Mutating a nanobody against a bacterial Ni/Fe hydrogenase

The target is a bacterial Ni/Fe hydrogenase: MNLPPTLIIGIGNPSRGDDALGPRCIERLEAMALPGVELLTDFQLQVEYALDLQGREQVIFIDAAASGPEPFLYGPVAAMEDVSYSSHALSPGALLHAYQKLYGEPPPACVMAIRGYGFELGEGLTEQAAGNLEAALAALTETMGCGSASGRQSS

The starting binder is a nanobody, numbered sequentially along its chain: QVQLAESGGGLVQAGGSLRLSCAASGRTFGGHAVGWFRQAPGKERDFVAGIRWTSGSTYYADSVKGRFTITRDNYKNTLYLQMDSLKPEDTAVYYCKGPVQTSGGNYYQTVWGQGTLVTVSS

Here is the predicted structure of the unmutated complex.
Amino acid sequence: MNLPPTLIIGIGNPSRGDDALGPRCIERLEAMALPGVELLTDFQLQVEYALDLQGREQVIFIDAAASGPEPFLYGPVAAMEDVSYSSHALSPGALLHAYQKLYGEPPPACVMAIRGYGFELGEGLTEQAAGNLEAALAALTETMGCGSASGRQSS
Amino acid sequence: QVQLAESGGGLVQAGGSLRLSCAASGRTFGGHAVGWFRQAPGKERDFVAGIRWTSGSTYYADSVKGRFTITRDNYKNTLYLQMDSLKPEDTAVYYCKGPVQTSGGNYYQTVWGQGTLVTVSS
């Protein structure tokens, strides 16, 4: 009835190969009809989404990563100042910083960065990225939350 | 299909005022933030102001704070931008942006309007 406590934002361009990982993950989560979860997709983060963080118990950002751990990196993210970079893509940290300027301490937030490999216009997901997406979905449904930053979630 | 339509742009002298409107057809604005962006020639689209539809909470780009006011009218399903103390640097195409609820009730997608030109002459 009231505001869903978990907001999940999937970021990416569905027309650019593995950059579709974020939006694809959101489509899969929507099909699961998870209680207490609200879903949003966009090609990139927009600063006014800081207004949508208000009242949430947690926020999860889902994006593709061109490098880093396979199959994904899933962990906390903190506010990070990122003003004056007009050509710079807005990061989750920068969005949390915008929230902090408005309201103080942002809700707990984490990033699910799913490893991708090919980002060409007009391409679908690579087979490897599709496998990473399945692993990410399993992790999200098993541990839906922004746990402590004290360690890995492997056990 | 949901479409957003901006209006109220035009030519105005520096120091003057304009009021932009954005109306949604098809569906009402959802419970998420909606906002105004602008794009000057040869520049990227920049954030101007946003408002969370349900609470009325607002957020402004530093360059427009104190001069621009974003509001909404729930009854008319319309977003407004009051622009006062306009400067030549405010010249741009202004775009309305808002998330629109898809089927299922918990999934939103972003929709952009076609834009309205504001020209501020010195």

All structures and binding outcomes here are computed, and none has been checked by experiment.

Should a variant with threonine 58 to isoleucine and tyrosine 59 to histidine in CDR2, plus asparagine 106 to glutamine and threonine 110 to isoleucine in CDR3, bind worse than the starting design?

Result: Yes, it is predicted to bind worse, and it has no reliable pose. In the starting design, Tyr59 rests on the target's Val47, Leu51 and Leu102, Asn106 hydrogen-bonds to the target's backbone, and Thr110 to its Asp42 and Tyr49. Isoleucine cannot make threonine's side-chain hydrogen bonds, but no single mutation can be blamed.

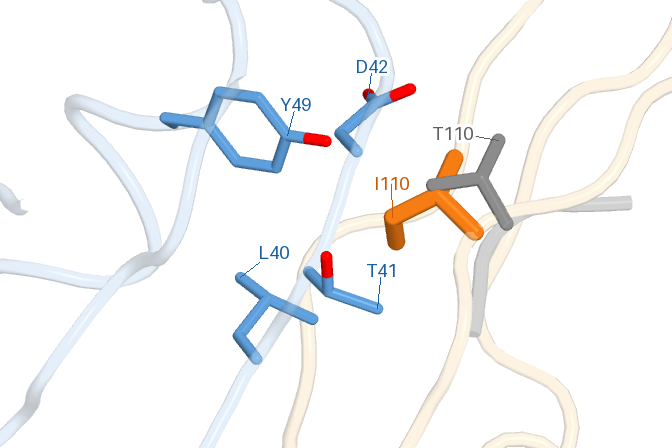
Threonine 110 to isoleucine near Asp42 and Tyr49, with the old side chain gray, the new one orange and target residues blue. In every panel, a dashed line is a polar contact in that particular model; a bond that most other predictions lack is treated as absent in the text.

Would glycine 50 to asparagine, in CDR2, make binding worse or better?

Result: Worse, by prediction. Gly50 only grazes the target's Leu51, and with asparagine there the binder cannot be placed with confidence. There may be too little room for a polar side chain beside that leucine.

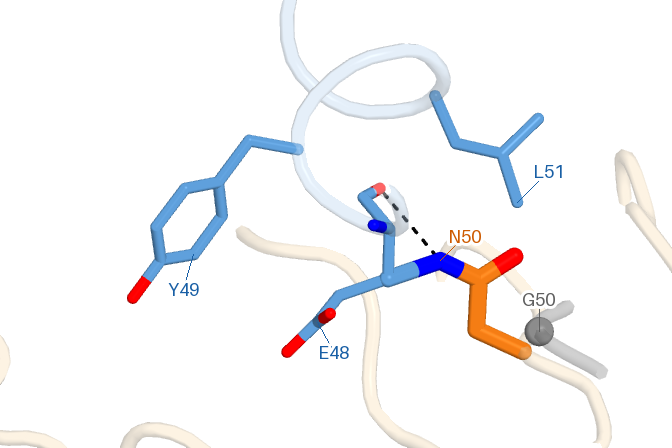
Glycine 50 to asparagine, with the target's Glu48, Tyr49 and Leu51.

Do lysine 97 to leucine and tyrosine 107 to isoleucine, both in CDR3, raise, lower or preserve binding?

Result: They lower predicted binding and leave the pose uncertain. Lys97 forms salt bridges with the target's Asp42 and Glu48, while Tyr107 covers its Ile26, Glu30, Leu39 and Thr41. Losing a positive charge between acidic residues is plausibly costly, though the mutations are not separated.

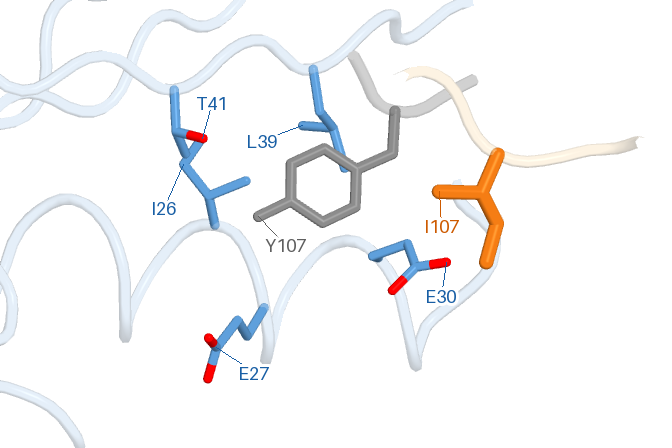
Tyrosine 107 to isoleucine, overlaid on the earlier design's pose, near the target's Ile26, Glu30 and Leu39.

Is tyrosine 59 to leucine, in CDR2, an improvement?

Result: Yes, a predicted improvement, and this variant becomes the best design so far. Leucine touches the target's Val47, Leu51 and Leu102 just as tyrosine does, so a smaller aliphatic side chain may simply fit this hydrophobic patch better. Elsewhere, the binder's Thr110 gains hydrogen bonds to the backbone of the target's Thr41, and its Arg52 no longer sits near the target's like-charged Arg56.

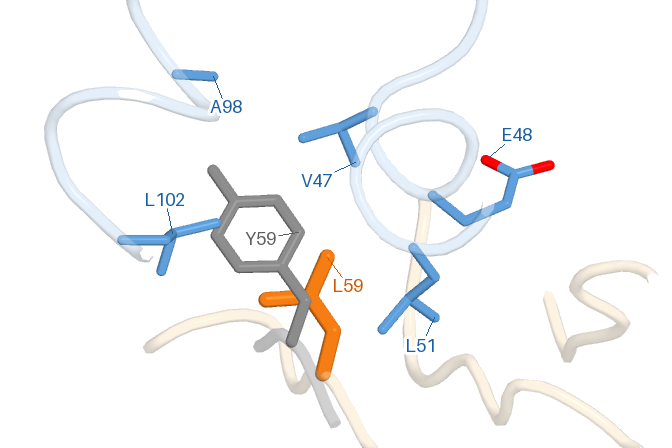
Tyrosine 59 to leucine, with the target's Val47, Leu51 and Leu102.

Should tyrosine 107 to arginine, in CDR3, bind worse than the best design so far?

Result: Yes, it is expected to bind worse, and tyrosine stays. Arginine forms a salt bridge with the target's Glu30 and still touches Ile26 and Leu39, but loses Glu27 and Thr41. The binder's Arg52 gains a salt bridge with the target's Asp52 while nearing Arg56 again. The new charge pairs apparently do not repay the lost packing.

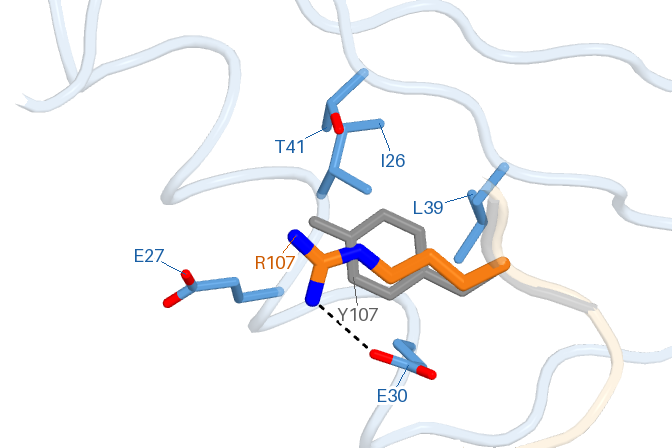
Tyrosine 107 to arginine, with the target's Ile26, Glu27, Glu30, Leu39 and Thr41.

Would glycine 30 to serine and histidine 32 to lysine in CDR1, with tyrosine 107 to arginine and threonine 110 to proline in CDR3, make binding worse or better?

Result: Better, as modelled, and all four mutations carry forward. Lys32 trades histidine's hydrogen bonds to the target's Glu38 and Asp52 for a salt bridge with Glu38, despite lying near Arg56. Pro110 gives up threonine's hydrogen bonds but stays against the target's Asp42, and may stiffen the loop. Arg107 again pairs with the target's Glu30, and Ser30 makes no lasting contact. Since Arg107 alone does worse, the gain probably depends on one or more of its companions.

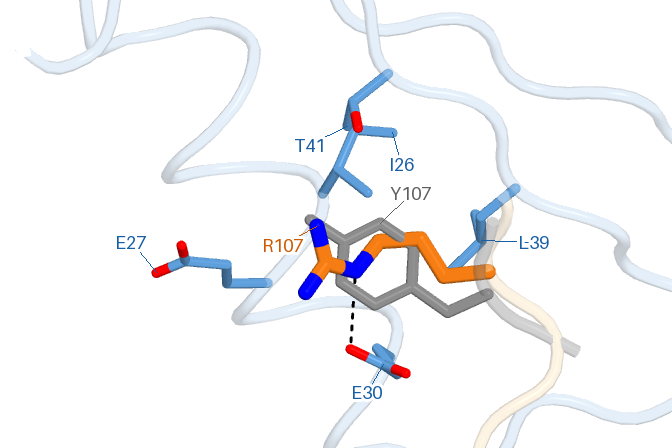
Tyrosine 107 to arginine, with the target's Ile26, Glu30 and Leu39.

Does proline 110 to leucine, in CDR3, raise, lower or preserve binding?

Result: It sharply lowers predicted binding, so proline stays. Pro110 sits against the target's Asp42, whereas the leucine variant finds no dependable pose. Both threonine and proline are accommodated here, which suggests that a larger hydrophobic side chain crowds this polar spot.

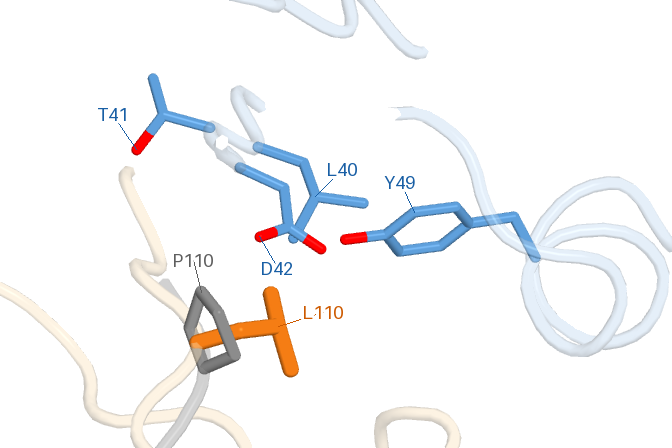
Proline 110 to leucine, with the target's Thr41, Asp42 and Tyr49.

Is it an improvement to combine alanine 33 to aspartate in CDR1, serine 55 to tryptophan in CDR2, and glycine 105 to arginine and asparagine 106 to glycine in CDR3?

Result: No, it is a large predicted regression, with no trustworthy pose. Ala33 nestles against the target's Glu48 and Leu51 and bonds to Asp52 through its backbone, so aspartate would put a negative charge among acids. Glycine also removes the Asn106 side chain that bonds to the target's Val37 backbone. Either could hurt, and the bulk added at 55 and 105 cannot be judged separately.

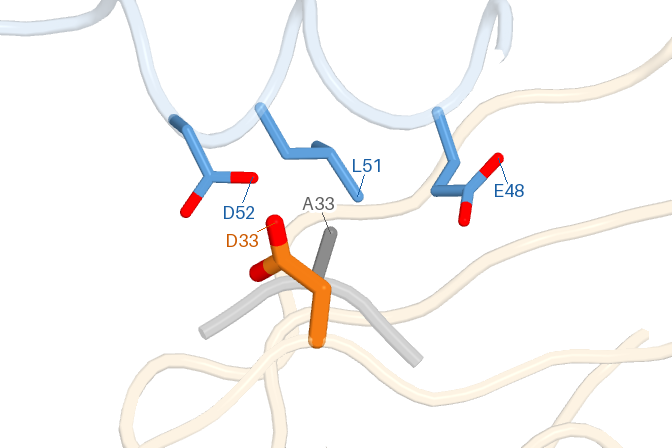
Alanine 33 to aspartate, with the target's Glu48, Leu51 and Asp52.

Should serine 55 to lysine, in CDR2, bind worse than the best design so far?

Result: No, predicted binding is about the same, and serine is retained. Ser55 just brushes the target's Gln54 and lysine makes no persistent contact, as fits a position at the rim.

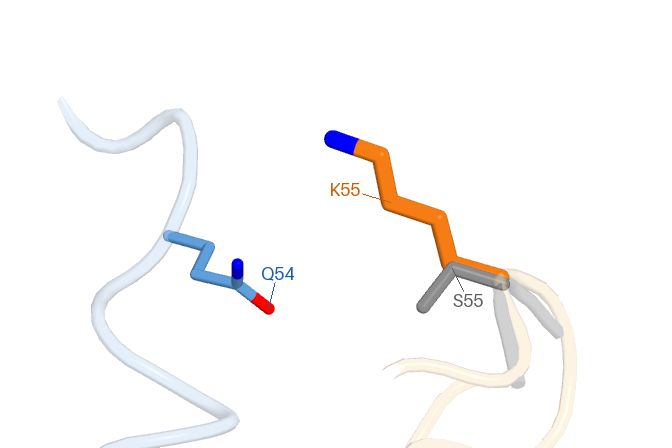
Serine 55 to lysine, with the target's Gln54.

Would leucine 59 to tyrosine in CDR2, with asparagine 106 to threonine in CDR3, make binding worse or better?

Result: Much worse, by prediction. Tyr59 keeps leucine's contacts and adds the target's Ala98, but it has already fared worse than leucine. Thr106 loses asparagine's hydrogen bonds to the backbone of the target's Val37 and Leu39, which probably loosens CDR3 from that strand. Both mutations may contribute.

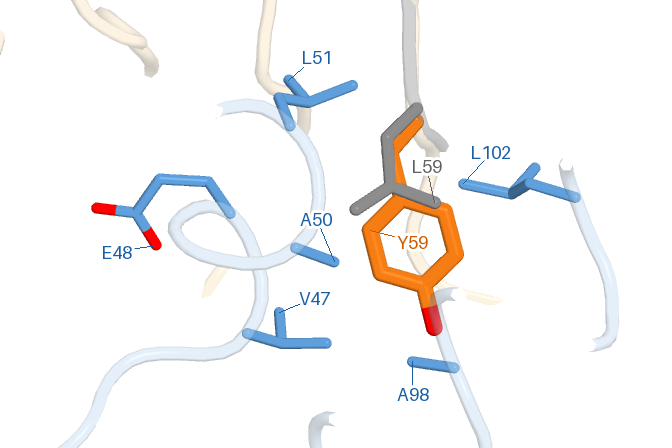
Leucine 59 to tyrosine, with the target's Val47, Leu51, Ala98 and Leu102.

Does proline 99 to leucine, in CDR3, raise, lower or preserve binding?

Result: It raises predicted binding, giving a new best design so far. Pro99 has no stable contact with the target, while leucine reaches its Tyr49. Covering that aromatic ring with a nonpolar side chain is the likely benefit.

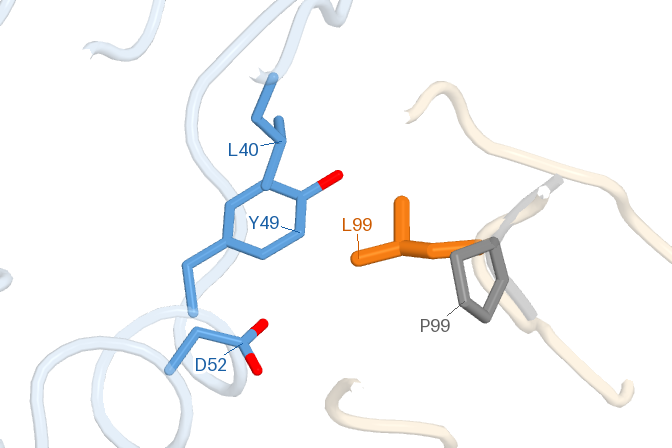
Proline 99 to leucine, with the target's Leu40, Tyr49 and Asp52.

Is glutamine 109 to glutamate, in CDR3, an improvement?

Result: No, computed binding is essentially unchanged, and glutamine stays. Both side chains only skim the target's Thr41, so the added charge seems to matter little here.

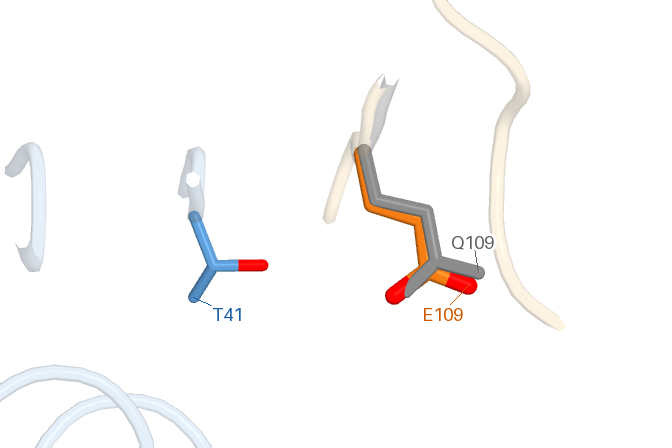
Glutamine 109 to glutamate, with the target's Thr41.

Should leucine 59 to phenylalanine, in CDR2, bind worse than the best design so far?

Result: Yes, it is predicted to bind worse. Phenylalanine meets the same Val47, Leu51 and Leu102 on the target, so the contacts alone do not explain the drop. With both aromatic residues trailing leucine, the difficulty is probably the ring's size or shape more than tyrosine's hydroxyl.

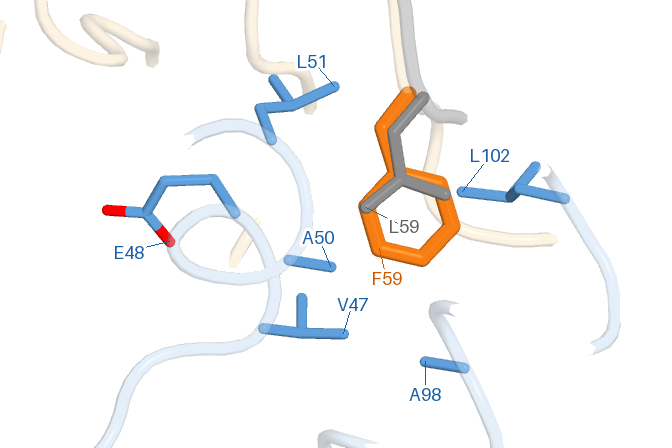
Leucine 59 to phenylalanine, with the target's Val47, Leu51 and Leu102.

Would alanine 33 to serine in CDR1, serine 55 to arginine in CDR2, and glycine 105 to leucine and tyrosine 108 to tryptophan in CDR3 make binding worse or better?

Result: Neither, as modelled, and none is adopted. Ser33 adds a hydrogen bond to the target's Asp52, Arg55 leans on its Gln54, and Leu105 on its Glu30. Trp108 keeps the backbone pairing with the target's Leu39 and Thr41 and adds a hydrogen bond to Glu38. Meanwhile the binder's Ser57 meets the target's Tyr103, and Lys32 slips off Asp52. These extra contacts bring no net gain, though individual effects could cancel.

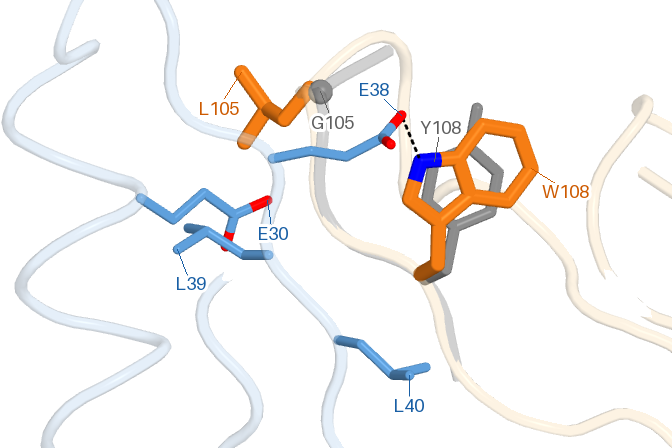
Tyrosine 108 to tryptophan and glycine 105 to leucine, with the target's Glu30, Glu38 and Leu39.

Do threonine 54 to serine in CDR2 and arginine 107 to leucine in CDR3 raise, lower or preserve binding?

Result: They raise predicted binding, and both carry forward. Leu107 gives up the salt bridge with the target's Glu30 but still touches it, Ile26 and Leu39, and adds Leu40 and Thr41. Neither residue at binder position 54 keeps contact with the target. Closer nonpolar packing at 107 is thus a plausible explanation, although that mutation is not tried alone.

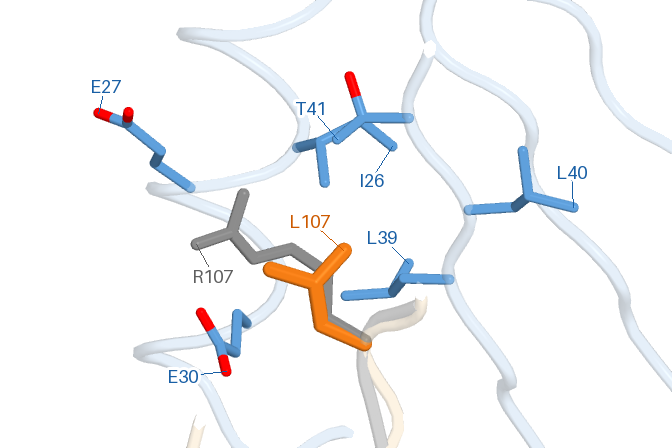
Arginine 107 to leucine, with the target's Ile26, Glu30, Leu39, Leu40 and Thr41.

Is threonine 102 to serine, in CDR3, an improvement?

Result: No, predicted binding is about level, so threonine remains. Serine hydrogen-bonds to the target's Glu30, which threonine only grazes. Such a bond may gain little over bonding to water.

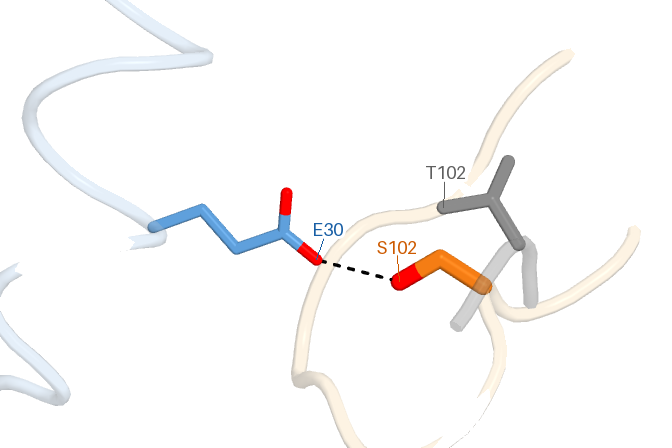
Threonine 102 to serine, with the target's Glu30.

Should leucine 99 to proline, in CDR3, bind worse than the best design so far?

Result: Yes, it is expected to bind worse, and leucine stays. The contact with the target's Tyr49 disappears, and new packing of the binder's Lys32 and Asn106 on the target's Glu38 and Leu39 does not compensate. The reversal supports the value of Leu99 in a second background.

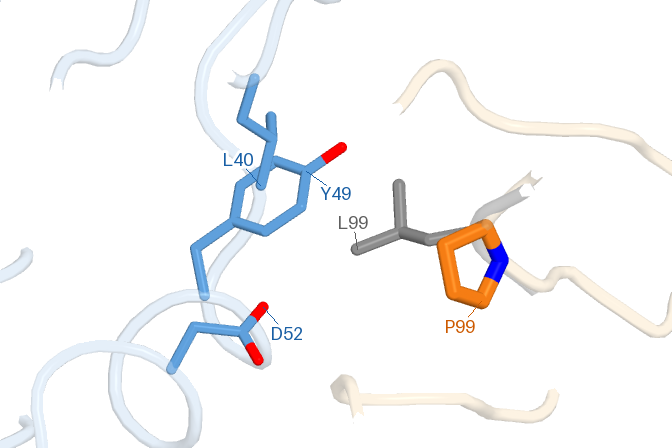
Leucine 99 to proline, with the target's Leu40, Tyr49 and Asp52.

Would threonine 58 to alanine, in CDR2, make binding worse or better?

Result: Neither, by prediction, and threonine is kept. Thr58 only brushes the target's Leu51 and Leu102, and alanine still grazes Leu102, so little seems to depend on this side chain.

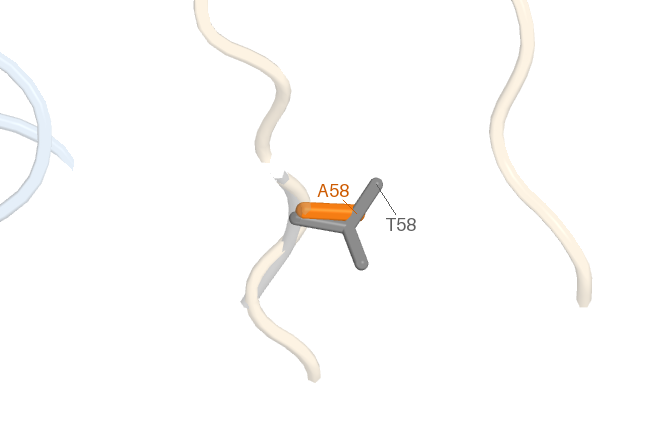
Threonine 58 to alanine, with no target residue near enough to be drawn.

The best design overall carries Ser30, Lys32, Ser54, Leu59, Leu99, Leu107 and Pro110, and is predicted to bind far better than the start, with a confidently modelled interface: QVQLAESGGGLVQAGGSLRLSCAASGRTFSGKAVGWFRQAPGKERDFVAGIRWSSGSTLYADSVKGRFTITRDNYKNTLYLQMDSLKPEDTAVYYCKGLVQTSGGNLYQPVWGQGTLVTVSS

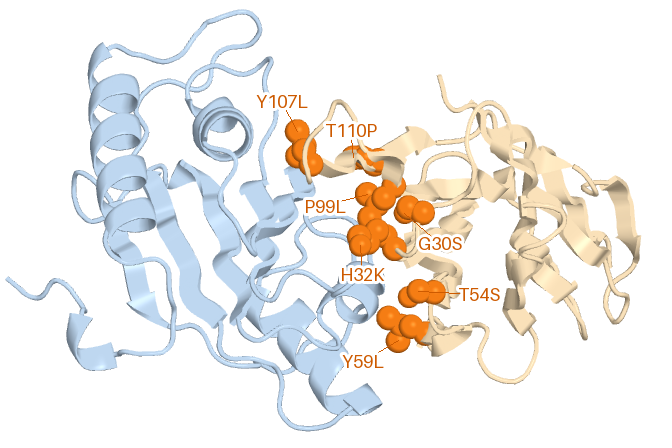
The final complex, with the target pale blue, the binder pale orange and side chains that differ from the start as orange spheres.

What does this target want from a binder? The predictions favor leucine on its nonpolar surfaces: at binder position 59 against Val47, Leu51 and Leu102, at 99 against Tyr49 and, less directly shown, at 107 against Ile26 and Leu39. The favored designs also keep the backbone of the binder's Asn106 and Tyr108 paired with the target's strand at Leu39 and Thr41, and its framework Phe37 and Phe47 against the target's Gln46 to Glu48.

The target's acids are met by positive charges, with Lys97 at Asp42 and Glu48 and Lys32 at Glu38, though neither lysine is tested alone. The binder's Arg52 bonds to the backbone of the target's Leu51 and Gln54, and compact residues occupy binder positions 33, 50 and 110.

The predictions disfavor aromatic rings at 59, asparagine at 50, proline at 99 and leucine at 110. Variants that include aspartate at 33 or replace Lys97 or Asn106 also fare poorly, always alongside other mutations. The single mutations at 55, 58, 102 and 109 make little difference, and an extra hydrogen bond or salt bridge does not by itself ensure better predicted binding.